Scientist: The target is the DUF6292 domain-containing protein from Thermomonospora curvata: MHRSGKSQGYPAPHPDPKVDAFRPYIEKAVTALKEAGLTVIESWMDPCDPIDATIRLGGWALVWDEWDGWRLGVFVSGRQGVRTVLHDTVRFEGGPRLAVVELAQRVRDFTRGSVEQITGAALAEAAVR

The starting antibody Fv, numbered sequentially along each chain, is: VH: QVQLQQSGTELKKPGASVKISCKATGYNFTIYIIEWIKQRPGHGLEWIGEIDLYKGKINYNENFKGKATFTANTSSNTVYMQLSSLTSEDSAVYYCAREEPFYGLAYWGQGTLVTVSA VL: DIVMTQSQKFMSTSVGDRVSVTCKASQNVKYFLAWYQEKPGQSPKTLIYSAIIRASGVPDRFTGSASGTDFTLTITNVQSEDLAEYFCQQYRSLPYTFGGGTKLEIK

Computed backbone of the complex, before any changes:
Amino acid sequence: MHRSGKSQGYPAPHPDPKVDAFRPYIEKAVTALKEAGLTVIESWMDPCDPIDATIRLGGWALVWDEWDGWRLGVFVSGRQGVRTVLHDTVRFEGGPRLAVVELAQRVRDFTRGSVEQITGAALAEAAVR
Amino acid sequence: QVQLQQSGTELKKPGASVKISCKATGYNFTIYIIEWIKQRPGHGLEWIGEIDLYKGKINYNENFKGKATFTANTSSNTVYMQLSSLTSEDSAVYYCAREEPFYGLAYWGQGTLVTVSA
Amino acid sequence: DIVMTQSQKFMSTSVGDRVSVTCKASQNVKYFLAWYQEKPGQSPKTLIYSAIIRASGVPDRFTGSASGTDFTLTITNVQSEDLAEYFCQQYRSLPYTFGGGTKLEIK
């Protein structure tokens, strides 16, 4: 698999320095996701234009790319060196430099979306009044 | 390894209360959600509610508001469910389970049998 | 509340057979659906999560599938140890709700 760089869902170092330059950010994202209680199965980075990364969350995955930032969807297929395919994609605003704590909170809230939507809808309605 | 150990069998009279414990080991107790599930023969499984230790929130199924009360002791990594004003309808096996985001109820306790009889 | 319906309460099959347990949701639960196996005298065990993903350690003869609000647990090459009750559960929205269960008997 990997020498000693990949552990508990963190991405291995990438041999292309342009890709590996993003590894610290992706590692921070994985850490933030774990600290929010999400199970990270694996992650990897790829050199395709745009440079992108995938974080597997069970049947779901996050994809980051250097142009558009983060999206979340149902994992269909992908692996190191193979473009990740998602269905039911939700895009997170904030671009490719979105704070990782904010990312993790949005993902956790999405998994609890009906609870958060009910609460958020009630709060938004009250604020309008 | 993740384990949820529940307290033992309870035999109670109508009108009494019971407090079931669920002790968690093998993970960071304070960032997960514990769900409570009731199982009666012929009635399948019912969601009683949950305690979200990360956000400090409790959600009850409307059918169990006033019946069930959840508490936690973070120093002992234990959550509790108290059932009040017991009736024969409360006779069941009660489970605690840890919710995993996306994964559903990935880890279950062994269950606690509560029998309510006069 | 989202109603989960398992229309068949009992199913009977033989070792080596293929069987499908069905579950219908009253509204869209996306992929937030799990299948549980409860063997006699044991607590429930997760077989499938996210509608289609096998939990760790679950044999590949167990397969989850989805079409709209219709969900299916398929067991191929049924084994005697598959004697159990099977429940679907949605975890898309609170209150979480379970199907009524399907008891699988092995001849």

All structures and binding effects here are computed predictions, not measurements.

Should I expect heavy I33A with light F32H and S50G to boost binding?

Colleague: No, expect a steep decline. In the starting design, heavy Ile33 rests against target Arg112 and light Phe32 against target Phe110, while light Ser50 grazes target Trp60. The mutant cannot be placed reliably, so lost hydrophobic packing is only a plausible cause.

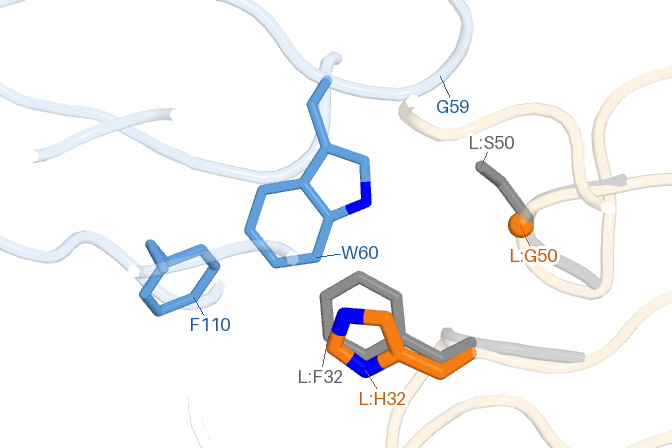
Light F32H and S50G are overlaid on the earlier pose near target Gly59, Trp60 and Phe110, with old side chains gray, new ones orange and target residues blue. Here and below, any dashes link polar atoms that lie close in one sampled model; the text counts only contacts that most of the models share.

Scientist: Should the combination of heavy Y54F, E99D and F102W be avoided?

Colleague: Yes, predicted binding drops. Heavy Phe102 sits among target Leu38, Leu57, Trp60, Leu72, Val107, Phe110 and Thr111, and the bulkier tryptophan loses Leu38 and Val107. The shorter heavy Asp99 gives up a salt bridge to target Arg112, and heavy Phe54 loses target Ala36. Any of these could contribute.

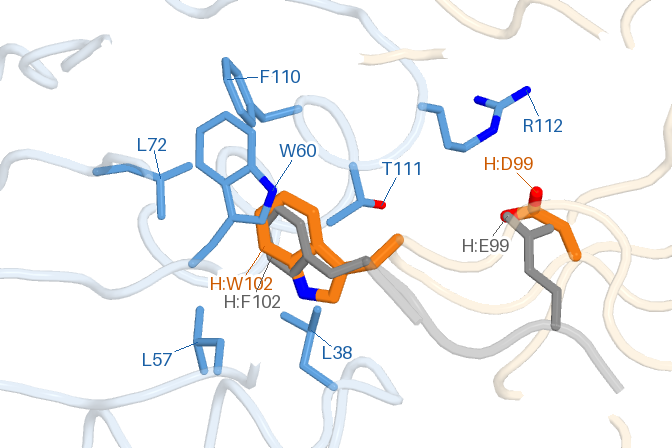
Heavy F102W and E99D are shown with target Leu38, Trp60, Phe110 and Arg112.

Scientist: I can only afford mutants predicted to improve binding. Does heavy E100Q qualify?

Colleague: It qualifies; predicted binding goes up, making this the incumbent. Glutamine keeps the hydrogen bond to target Thr39 and adds one to the backbone of target Gly37. Its amide can donate a hydrogen bond where glutamate's carboxylate cannot, which may explain the gain even though heavy Glu99 loses its bridge to target Arg112.

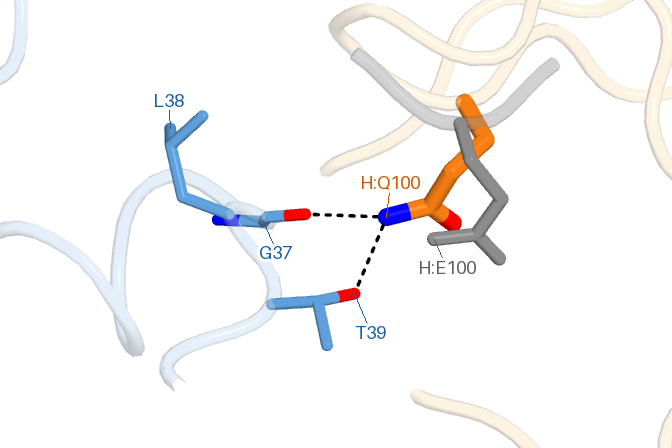
Heavy E100Q is shown with target Gly37, Leu38 and Thr39.

Scientist: Relative to the incumbent, would heavy F102L be expected to raise or lower binding?

Colleague: Lower it, most likely. Leucine still reaches target Leu38, Trp60 and Phe110, but no longer Leu57, Leu72, Val107 or Thr111. It probably underfills this hydrophobic pocket, and polar contacts gained elsewhere do not appear to compensate.

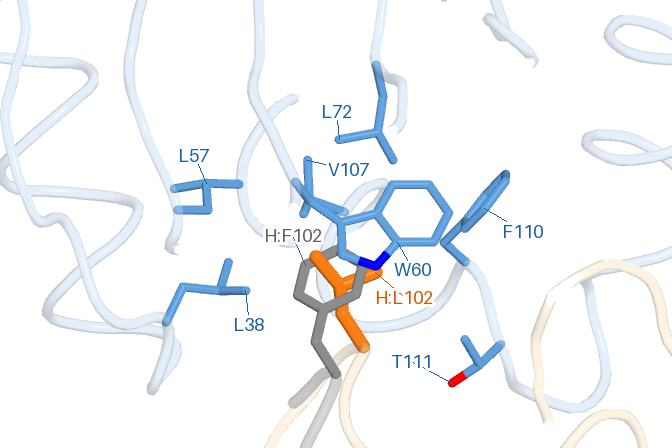
Heavy F102L is shown among target Leu38, Leu57, Trp60, Leu72, Val107, Phe110 and Thr111.

Scientist: With heavy I33M and K55R plus light Y31R, would the antibody be expected to lose grip?

Colleague: Yes, its grip is predicted to loosen. Heavy Met33 still lies against target Arg112, and heavy Arg55 keeps the salt bridge to target Asp109. Light Arg31 turns a hydrogen bond with target Asp88 into a salt bridge but loses tyrosine's contact with target Trp60. That may hurt, as may the loss of heavy Glu35's bridge to target Arg112.

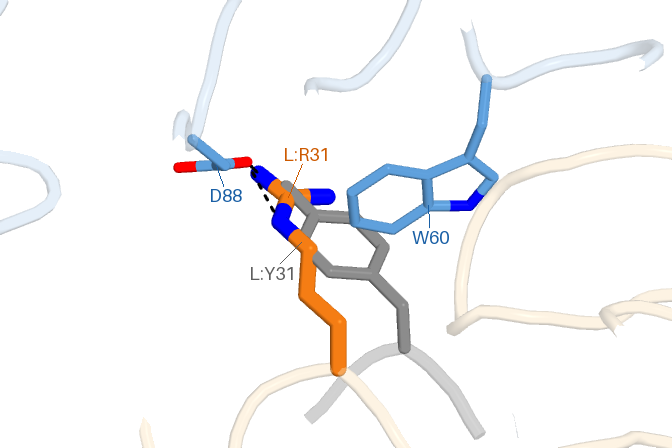
Light Y31R is shown with target Trp60 and Asp88.

Scientist: Should I expect a boost from heavy K55I and F102L with light Y49F?

Colleague: No, expect a large decline. Uncharged heavy Ile55 cannot keep the salt bridge to target Asp109, and heavy Leu102 loses target Leu57 and Thr111. In the framework, light Phe49 loses tyrosine's faint contact with target Gly59. The pose shifts, and the missing charge pair may compound a poorly filled pocket.

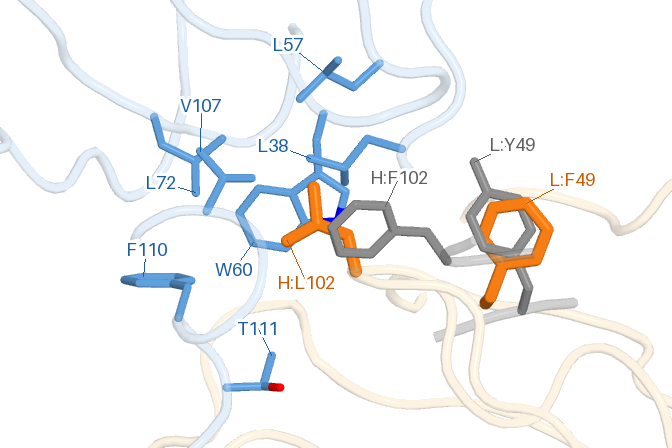
Heavy F102L and light Y49F are shown with target Leu38, Trp60, Leu72 and Phe110.

Scientist: Should I avoid heavy I31T with light K30R and R92N?

Colleague: No, it boosts predicted binding, and all three replacements carry forward. Heavy Thr31 keeps its backbone hydrogen bond to target Arg108 but loses isoleucine's packing against target Gly37. Light Arg30 trades a salt bridge with target Glu116 for a hydrogen bond to the backbone of target Phe110. Light Asn92, like the arginine before it, only skims target Arg112 and Gly113. Removing positive charge there might help, but the contacts give no clear explanation.

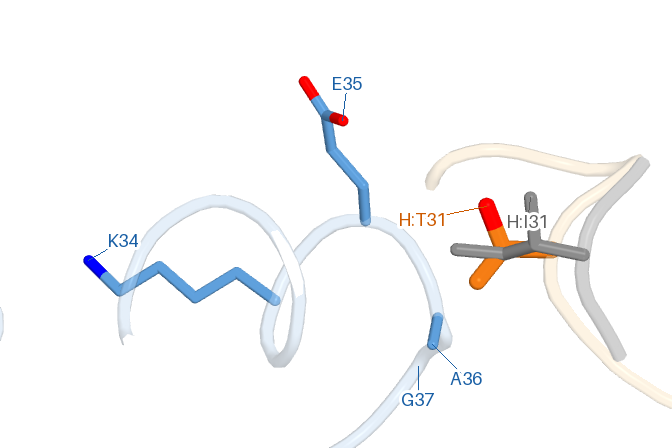
Heavy I31T is shown with target Lys34, Glu35, Ala36 and Gly37.

Scientist: If my budget covers only improvements, does light F32E qualify?

Colleague: It doesn't; predicted binding falls sharply. Light Phe32 nestles against target Trp60, Phe110 and Thr111, whereas glutamate hardly reaches them and the pose shifts. A carboxylate is costly to strip of water and probably suits this largely aromatic surface poorly.

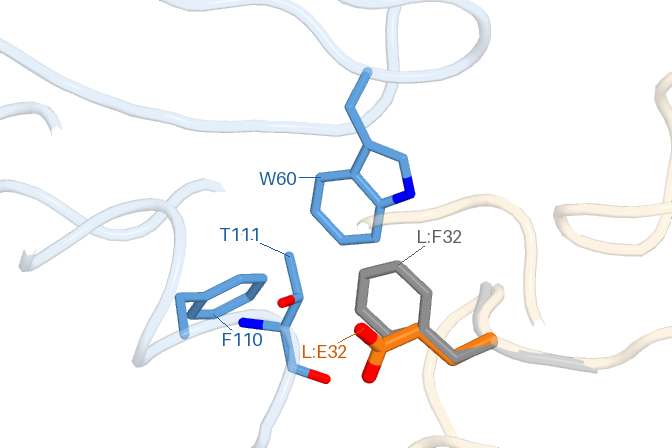
Light F32E is shown with target Trp60, Phe110 and Thr111, with the old binder overlaid on the new pose.

Scientist: Compared with the incumbent, would heavy T31L with light R30K and Y31F be expected to raise or lower binding?

Colleague: Lower it, most likely. Heavy Leu31 adds packing against target Gly37, but light Lys30 loses the hydrogen bond to target Phe110's backbone. Light Phe31 still touches target Trp60, Val74 and Asp88, yet has no hydroxyl to bond with Asp88. The pose moves, and the lost hydrogen bonds may outweigh the added packing.

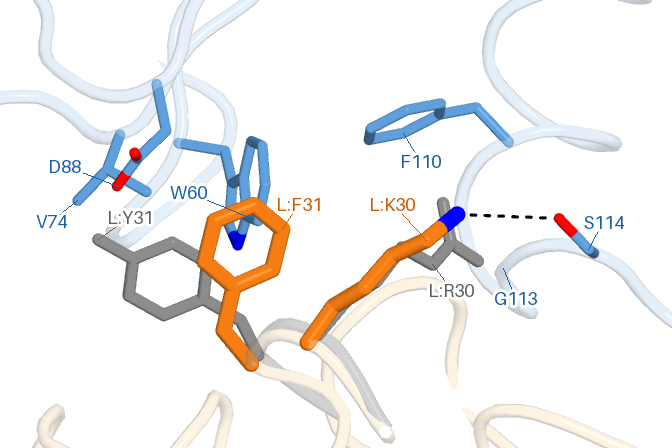
Light Y31F and R30K are shown with target Trp60, Val74, Asp88 and Phe110, with the old binder overlaid on the new pose.

Scientist: Is a mutant with heavy D52N, E99F and A106P predicted to lose grip?

Colleague: No, its grip is predicted to tighten, and it becomes the incumbent. Heavy Glu99 has no stable target contact by this stage, whereas Phe99 lies against target Arg112, perhaps because aromatic rings pair well with arginine. Heavy Asn52 gives up the salt bridge to target Arg108, and heavy position 106 makes no lasting contact either way. The pose also shifts, so no single replacement can take the credit.

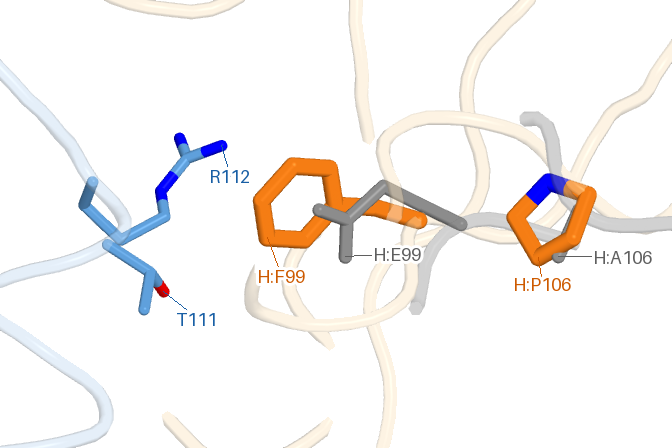
Heavy E99F and A106P are shown with target Thr111 and Arg112.

Scientist: Should I expect heavy P101N with light S93D and L94S to boost binding?

Colleague: No, expect a major decline. Heavy Pro101 sits against target Leu38 and Thr111. Asparagine keeps the Leu38 contact and hydrogen-bonds to target Thr111 and Arg108's backbone, while the light replacements lose only glancing contacts with target Ser114 and Arg112. These contacts don't explain the drop, though the shifted pose suggests proline's rigidity may matter.

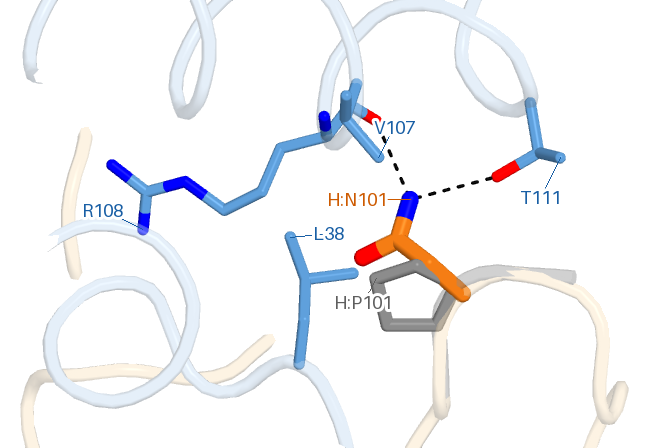
Heavy P101N is shown with target Leu38, Val107, Arg108 and Thr111, with the old binder overlaid on the new pose.

Scientist: Should heavy Y54F and N59S with light F32G be avoided?

Colleague: Yes, predicted binding drops heavily. In the incumbent, heavy Tyr54 leans on target Arg108, heavy Asn59 brushes target Arg112, and light Phe32 covers target Trp60 and Phe110. No dependable pose emerges for the mutant. Removing the light Phe32 ring is a reasonable suspect, although this mutant doesn't isolate it.

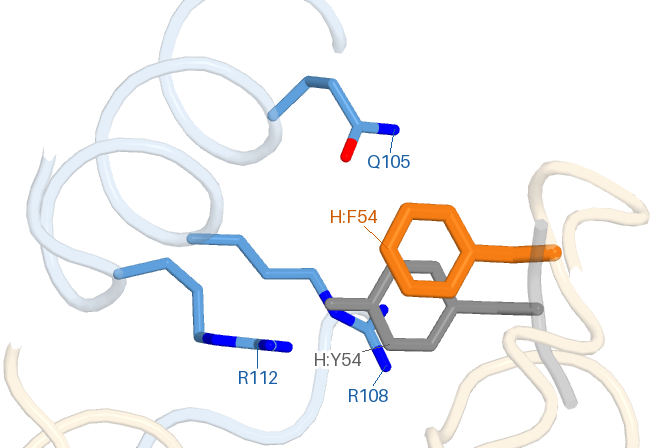
Heavy Y54F is shown with target Gln105, Arg108 and Arg112.

Scientist: On the present incumbent, does light F32E qualify as an improvement worth paying for?

Colleague: It doesn't; predicted binding again goes far down. The ring that meets target Trp60 and Phe110 is gone, and this time the complex cannot be modelled with confidence. The same result in both backgrounds suggests that this patch needs a nonpolar partner.

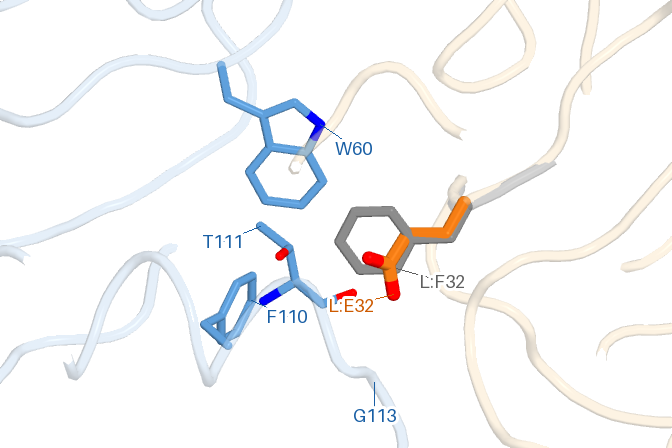
Light F32E is overlaid on the earlier pose near target Trp60, Phe110, Thr111 and Gly113.

Scientist: Would heavy Y103E be expected to raise or lower binding relative to the incumbent?

Colleague: Neither; predicted binding is about the same, so the incumbent stays. Tyrosine rests on target Thr39, which glutamate only grazes. Heavy Gln100 loses its hydrogen bond to that threonine, while heavy Pro101 gains contact with target Arg108. Either these changes offset each other or this ring contributes little.

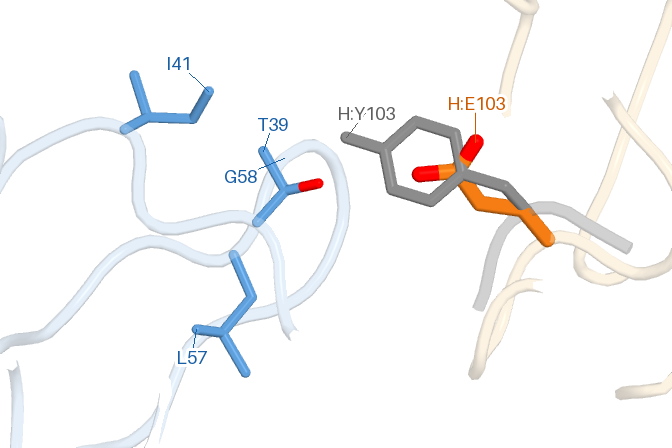
Heavy Y103E is shown with target Thr39, Ile41, Leu57 and Gly58.

Scientist: With heavy T31I, E50D and K55E, would the antibody be expected to lose grip?

Colleague: Yes, its grip is predicted to loosen greatly. In the incumbent, heavy Thr31 touches target Ala36, while heavy Glu50 and Lys55 form salt bridges with target Arg112 and Asp109, respectively. The mutant has no trustworthy pose, but heavy Asp50 may fall short of its partner, and heavy Glu55 may repel target Asp109.

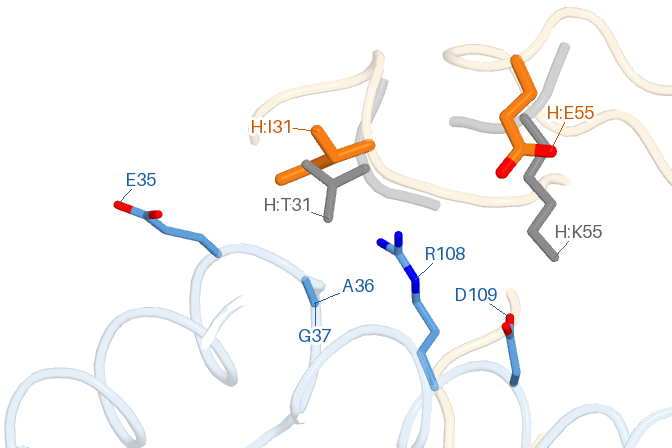
Heavy T31I and K55E are overlaid on the earlier pose near target Ala36, Gly37, Arg108 and Asp109.

Scientist: Which design comes out best overall?

Colleague: The one carrying heavy I31T, D52N, E99F, E100Q and A106P with light K30R and R92N. It is predicted to bind far better than the start, with a confidently modelled interface. Its sequence is: VH: QVQLQQSGTELKKPGASVKISCKATGYNFTTYIIEWIKQRPGHGLEWIGEINLYKGKINYNENFKGKATFTANTSSNTVYMQLSSLTSEDSAVYYCARFQPFYGLPYWGQGTLVTVSA VL: DIVMTQSQKFMSTSVGDRVSVTCKASQNVRYFLAWYQEKPGQSPKTLIYSAIIRASGVPDRFTGSASGTDFTLTITNVQSEDLAEYFCQQYNSLPYTFGGGTKLEIK

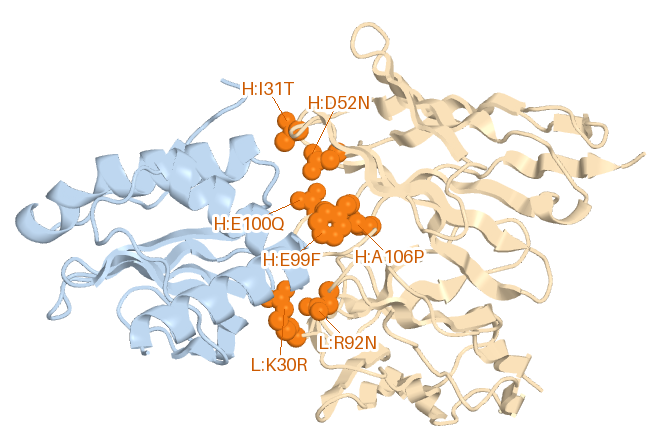
The whole final complex is shown with the target pale blue, the binder pale orange and side chains that differ from the start as orange spheres.

Scientist: What does this target want from a binder?

Colleague: The predictions favor phenylalanine at heavy 102, filling the target's hydrophobic pocket, and at light 32, against target Trp60 and Phe110. They also favor glutamine at heavy 100, hydrogen-bonding to target Gly37 and Thr39. Single replacements support each of these.

With less certainty, since the evidence comes from combined replacements, they favor surrounding target Arg112 with acidic heavy Glu35 and Glu50 and nonpolar heavy Ile33 and Phe99. The same goes for a positive charge at heavy 55 facing target Asp109, proline at heavy 101 and tyrosine at light 31. Heavy 103 tolerates glutamate without gain.

The predictions argue against putting an acid at light 32, shrinking heavy Phe102 to leucine and, more tentatively, enlarging it to tryptophan or disturbing the salt bridges made by heavy Glu50 and Lys55.